# Refining a nanobody against a PARP-type domain

The target is a PARP-type domain-containing protein from a Candidatus Rokubacteria bacterium, possibly just one domain of it: MDTQALRILIRKKIRKKLDDGSLPHGSASTVWWSPGDGETCDACGMTITKGQLLMDGAARVGRGDWSVQFHVACFEVWNEERRTRKTA

The starting binder is a 124-residue nanobody: EVQLVESGGGLVRAGGSLRLSCAASLRSDTSGNQAMGWFRQDPGKEREFVAAIQGIIGSTSYPDSVKGRFTISKDNARNAVYLQMNNLKPEDTAVYYCAVGAYFEGDNEAQLYWGQGTQVTVSS

The site centers on the target's strand residues V31, W32 and W33, with L53 and M55 nearby. Around them lie a loop carrying S27 to S29 and a helical stretch from V72 to R83. The nanobody covers this surface with its CDR loops and a face of its framework. Numbering runs sequentially along each chain, without an antibody scheme. All structures and binding effects described here are computed, not measured.

## Round 1: E109V and L112Y

With E109V and L112Y, both in CDR3, the binder comes out far behind the starting design in the prediction. Originally E109 forms salt bridges with target R82 and R83, while L112 rests against target W33, M55, F75 and E76. The variant has no reliable pose. Losing the charge or crowding the hydrophobic patch could each be responsible.

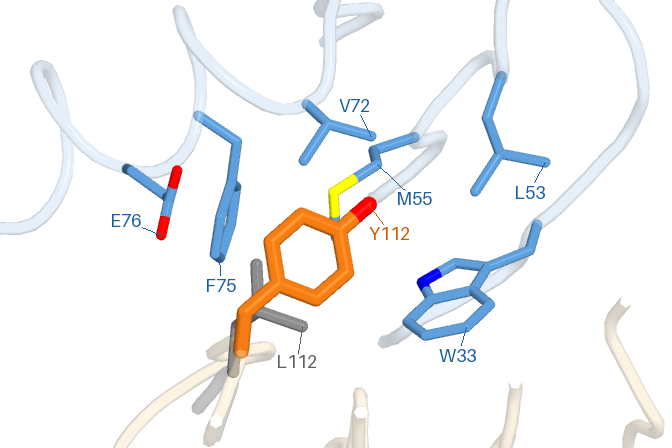
L112Y, laid onto the earlier pose near target W33, M55 and F75, with the old side chain gray, the new one orange and target residues blue. In every panel, a dashed line is a polar contact in that particular model; only those that persist from model to model count as bonds in the text.

## Round 2: G37R and G101M

G37R in CDR1 and G101M in CDR3 are strongly disfavored by the calculation. Both glycines only graze target W33, and once they are replaced the nanobody finds no dependable placement. One of the long side chains may lack room, but the pair does not tell us which.

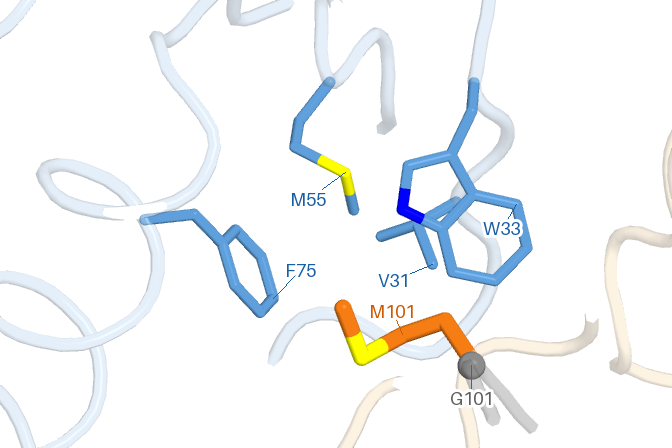
G101M beside target V31, W33, M55 and F75.

## Round 3: E109R and L112M

E109R is combined with L112M, and the modelled interface deteriorates sharply, leaving no trustworthy pose. Arginine at 109 would face target R82 and R83 with a like charge, so repulsion is a plausible cause. Methionine is a milder substitution for leucine, though its own effect is hidden here.

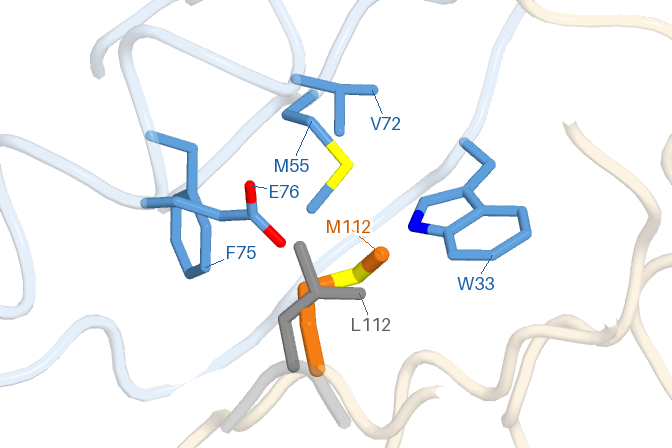
L112M among target W33, M55, V72, F75 and E76.

## Round 4: A35W and E109L

A35W in CDR1 and E109L together come out far behind in the prediction. The binder's small A35 lies against target W33, where a second indole may not fit, and leucine cannot replace the glutamate's salt bridges. The model settles on no convincing arrangement, so both explanations remain inferences.

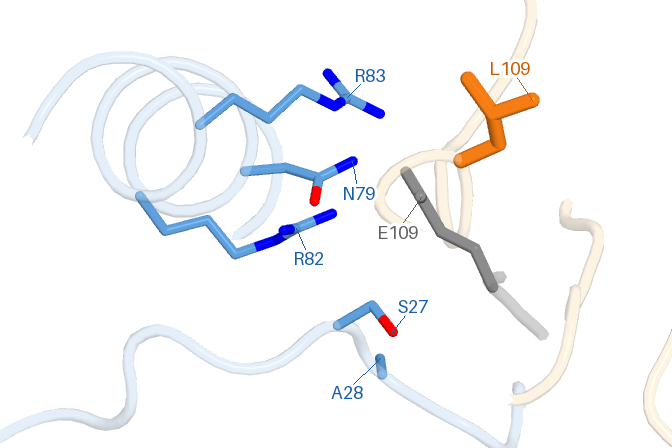
E109L, laid onto the earlier pose near target S27, R82 and R83.

## Round 5: A99I and L112R

The calculation heavily disfavors the CDR3 pair A99I and L112R. A99 has only marginal contact with target W33. Arginine at 112 would bring a charge into largely hydrophobic surroundings, even with target E76 nearby. Without a credible pose, the loss cannot be assigned to either mutation.

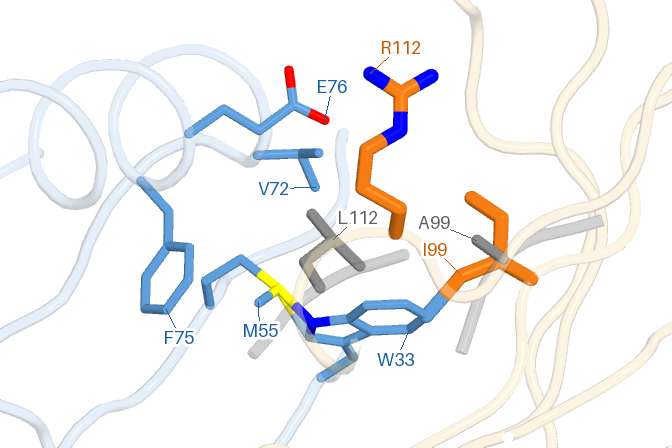
L112R and A99I with target W33, M55, F75 and E76.

## Round 6: S61N

S61N, in CDR2, leaves the prediction about level. Asparagine leans on target P35 just as serine does, and a proline ring offers the amide little to work with. The starting design remains the running best.

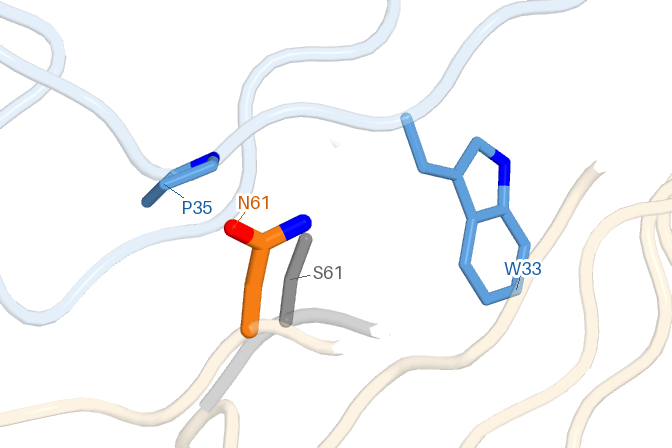
S61N near target W33 and P35.

## Round 7: S61Q and L112G

With S61Q and L112G, the modelled interface deteriorates severely and the pose becomes uncertain. Glycine removes the side chain that meets target W33, M55 and F75, which would leave a hollow. That seems the likelier cause, given the tolerance for asparagine at 61, but glutamine is not tested alone.

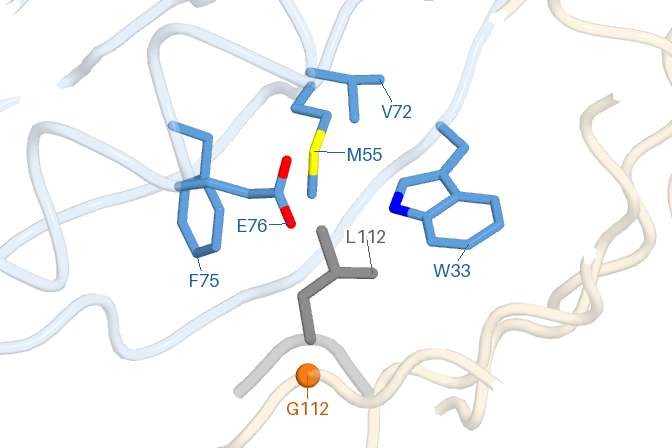
L112G, laid onto the earlier pose near target W33, M55 and F75.

## Round 8: Q54K

The single CDR2 mutation Q54K is strongly disfavored by the calculation. Glutamine lies against target W32 and W33 and hydrogen-bonds to the W33 backbone, whereas the lysine variant cannot be placed with confidence. A neutral amide may suit this strand better than a charged amine, which is costly to strip of water.

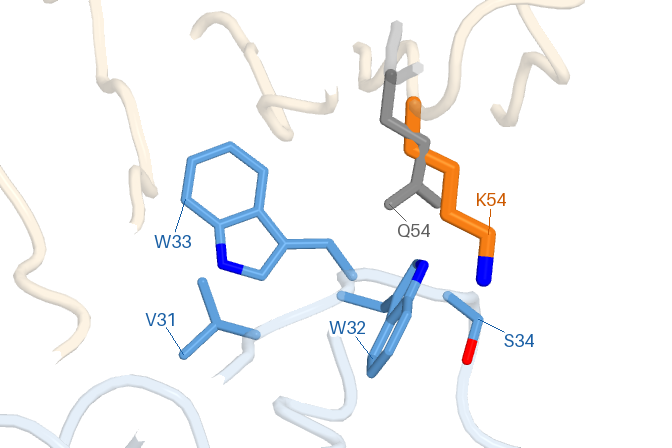
Q54K beside target V31, W32, W33 and S34.

## Round 9: A99Y

A99Y comes out behind in the prediction. Where alanine just brushes target W33, tyrosine reaches target L53, but the binder's L112 loses contact with target M55. The ring may be gaining its contact at the expense of neighboring packing.

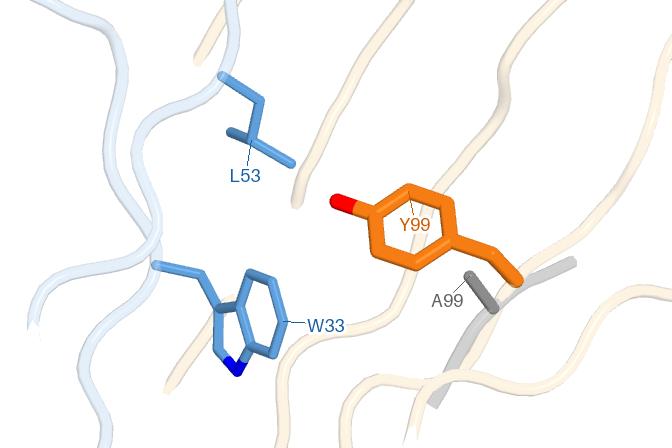
A99Y with target W33 and L53.

## Round 10: N108G

N108G, in CDR3, makes little difference to the modelled interface. Asparagine hydrogen-bonds to target R60 and, through its backbone, to target S27. Glycine reaches both with backbone alone, so the side chain appears dispensable. The mutation is not carried forward.

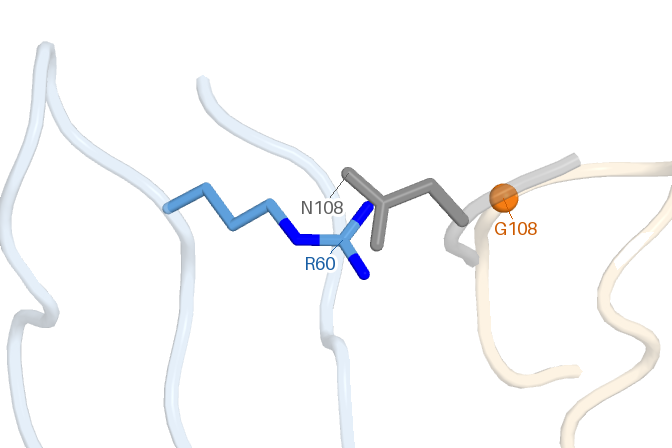
N108G near target R60.

## Round 11: L112I

L112I is favored by the calculation and becomes the running best. Isoleucine keeps target W33, F75 and E76 but lets go of M55. Elsewhere, the binder's A110 gains a backbone hydrogen bond to target N79, while its Q54 stops packing on W33. Branching closer to the backbone may seat CDR3 better against the helix while preserving hydrophobic bulk.

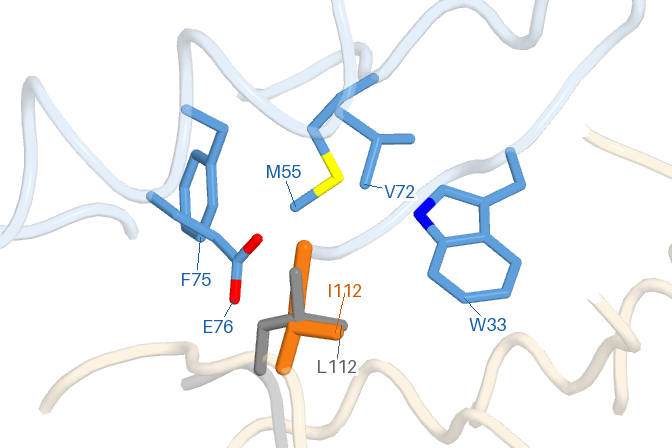
L112I among target W33, M55, V72, F75 and E76.

## Round 12: Q54V and S61V

Q54V and S61V together come out behind the running best in the prediction. V61 still touches target P35. V54 packs against target W33 instead of W32 and cannot make glutamine's hydrogen bond to the strand. That missing bond is a reasonable suspect, although the second valine and a lost contact between binder I112 and target E76 complicate the reading.

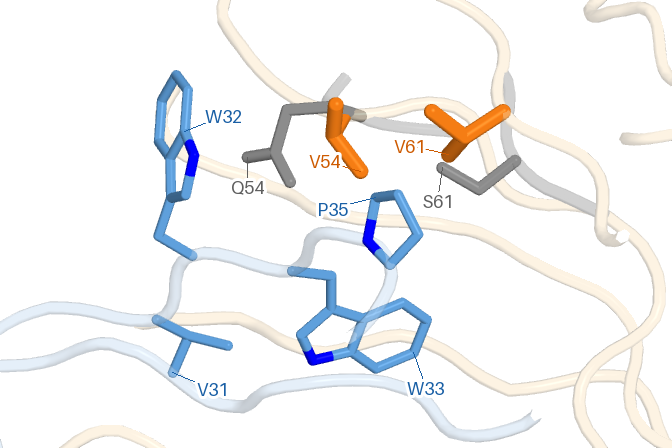
Q54V and S61V with target V31, W32, W33 and P35.

## Round 13: A52I

With A52I in CDR2, the modelled interface improves, and this design takes over as the running best. Alanine touches only target L53, while isoleucine spans L53 and W33, probably filling spare space between them. The binder's N33 also gains a hydrogen bond to the backbone of target V31. On the helical side, binder F39 and I112 lose touch with target V72 and E76, respectively.

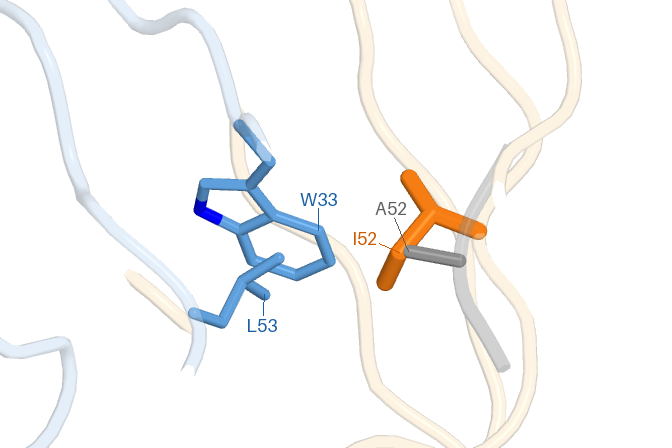
A52I against target W33 and L53.

## Round 14: S61N

S61N, now on the design carrying I52 and I112, is neither favored nor disfavored by the calculation. Either side chain rests on target P35, which again suggests a tolerant position. Serine stays.

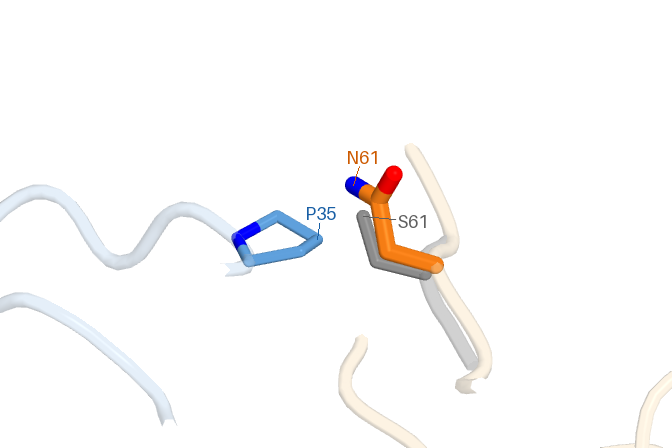
S61N beside target P35.

## Round 15: Q54K

Q54K on this newer background comes out far behind in the prediction. This time there is a pose, and lysine retains the packing on target W32 and W33 and the backbone hydrogen bond. Nearby, binder N33 loses its hold on target V31 and W32, while CDR3 gains some contacts and loses another. These shifts do not readily explain so large a drop; the cost of burying a charge might.

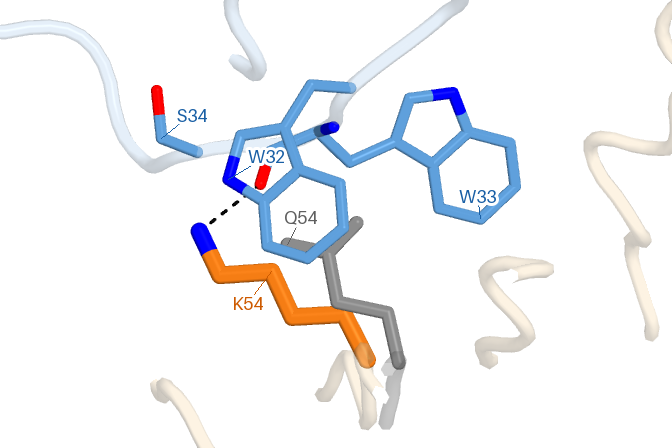
Q54K beside target W32, W33 and S34.

## Round 16: D107G

The modelled interface deteriorates with D107G in CDR3. Neither residue makes a steady contact with the target, so the effect is presumably indirect, perhaps through a more flexible loop. Binder N33 comes away from target V31 and W32, and binder Y103 loses a hydrogen bond to target R60. Some added packing elsewhere in CDR3 does not appear to compensate.

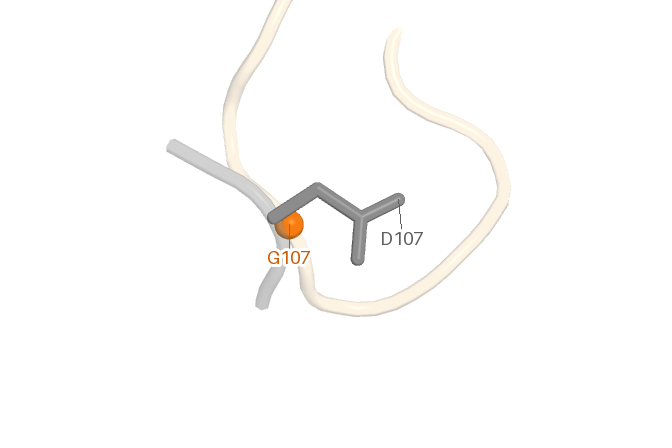
D107G, with no target residue close enough to be drawn.

## Round 17: G101L and Y103T

G101L and Y103T come out ahead in the prediction, and both enter the running best. Glycine hardly reaches the strand, but leucine packs against target V31, W32, W33 and M55. Threonine gives up tyrosine's contacts with target R60 and adds a hydrogen bond to the backbone of target S29. Binder I112 also regains target M55 and E76.

Filling the hydrophobic gap and anchoring the loop could both help, and neither is isolated. Since 101 can hold a sizable side chain, the result in round 2 may owe more to G37R or to methionine's shape.

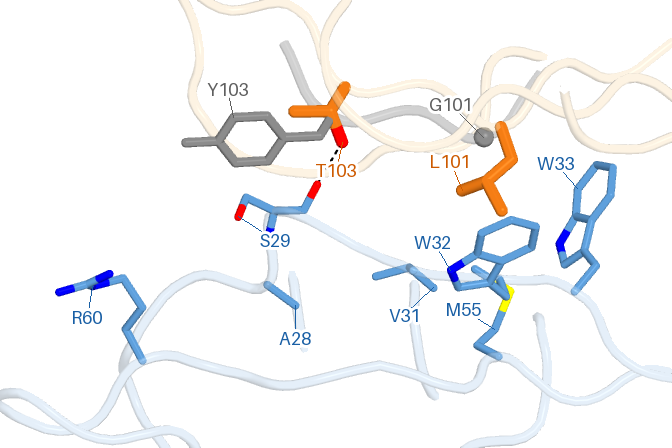
G101L and Y103T with target S29, V31, W32, W33, M55 and R60.

## Round 18: I52R

I52R comes out roughly even in the prediction, so isoleucine is retained. Arginine keeps the packing on target W33 and L53, presumably through its aliphatic stem, and adds a hydrogen bond to the W33 backbone. That gain may be offset as binder F39 trades target L53 for V72 and binder S61 leaves target P35.

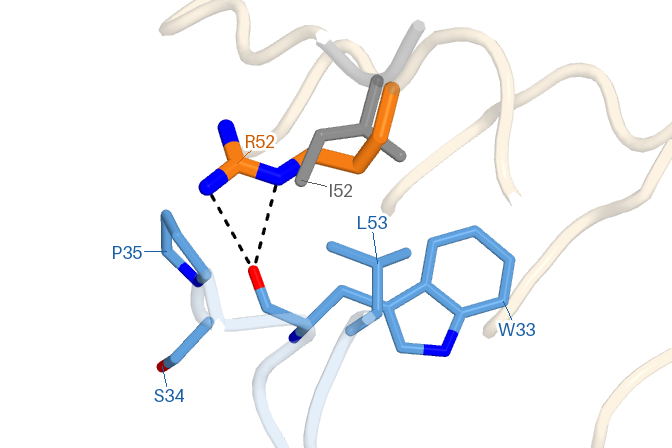
I52R near target W33, S34, P35 and L53.

## What this target asks of a binder

The best design overall carries A52I, G101L, Y103T and L112I. It comes out far ahead of the start in the prediction, with a confidently modelled interface.

Its sequence is: EVQLVESGGGLVRAGGSLRLSCAASLRSDTSGNQAMGWFRQDPGKEREFVAIIQGIIGSTSYPDSVKGRFTISKDNARNAVYLQMNNLKPEDTAVYYCAVLATFEGDNEAQIYWGQGTQVTVSS

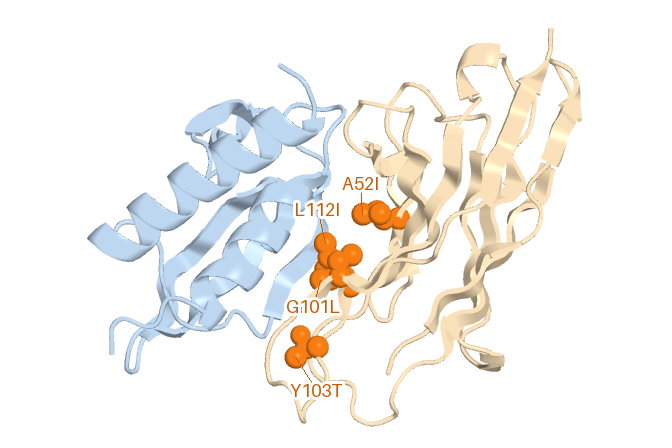
The final complex, with the target pale blue, the binder pale orange and the side chains that differ from the start as orange spheres.

Above all, the predictions favor close hydrophobic packing around target W33 and its neighbors V31, L53 and M55. Isoleucine at binder positions 52 and 112 supplies it, as does leucine at 101, tested alongside T103. Position 52 seems to need reach more than strict hydrophobicity, since arginine does about as well. Framework F39 and F49 cover target L53, and W114 meets target E76.

Around that core, the favored design uses neutral polar groups to bind exposed target backbone: N33 to V31, Q54 to W33 and T103 to S29. It also keeps E109 opposite target R82 and R83. Every variant lacking that glutamate fares badly in the calculation, though each carries a second mutation. Binder positions 61 and 108 tolerate asparagine and glycine, respectively, without gain.

The clearest things to avoid, by these predictions, are lysine at binder position 54, tyrosine at 99 and glycine at 107. Paired mutations also caution, less directly, against bulk at 35 or 37 and against an aromatic, charged or absent side chain at 112.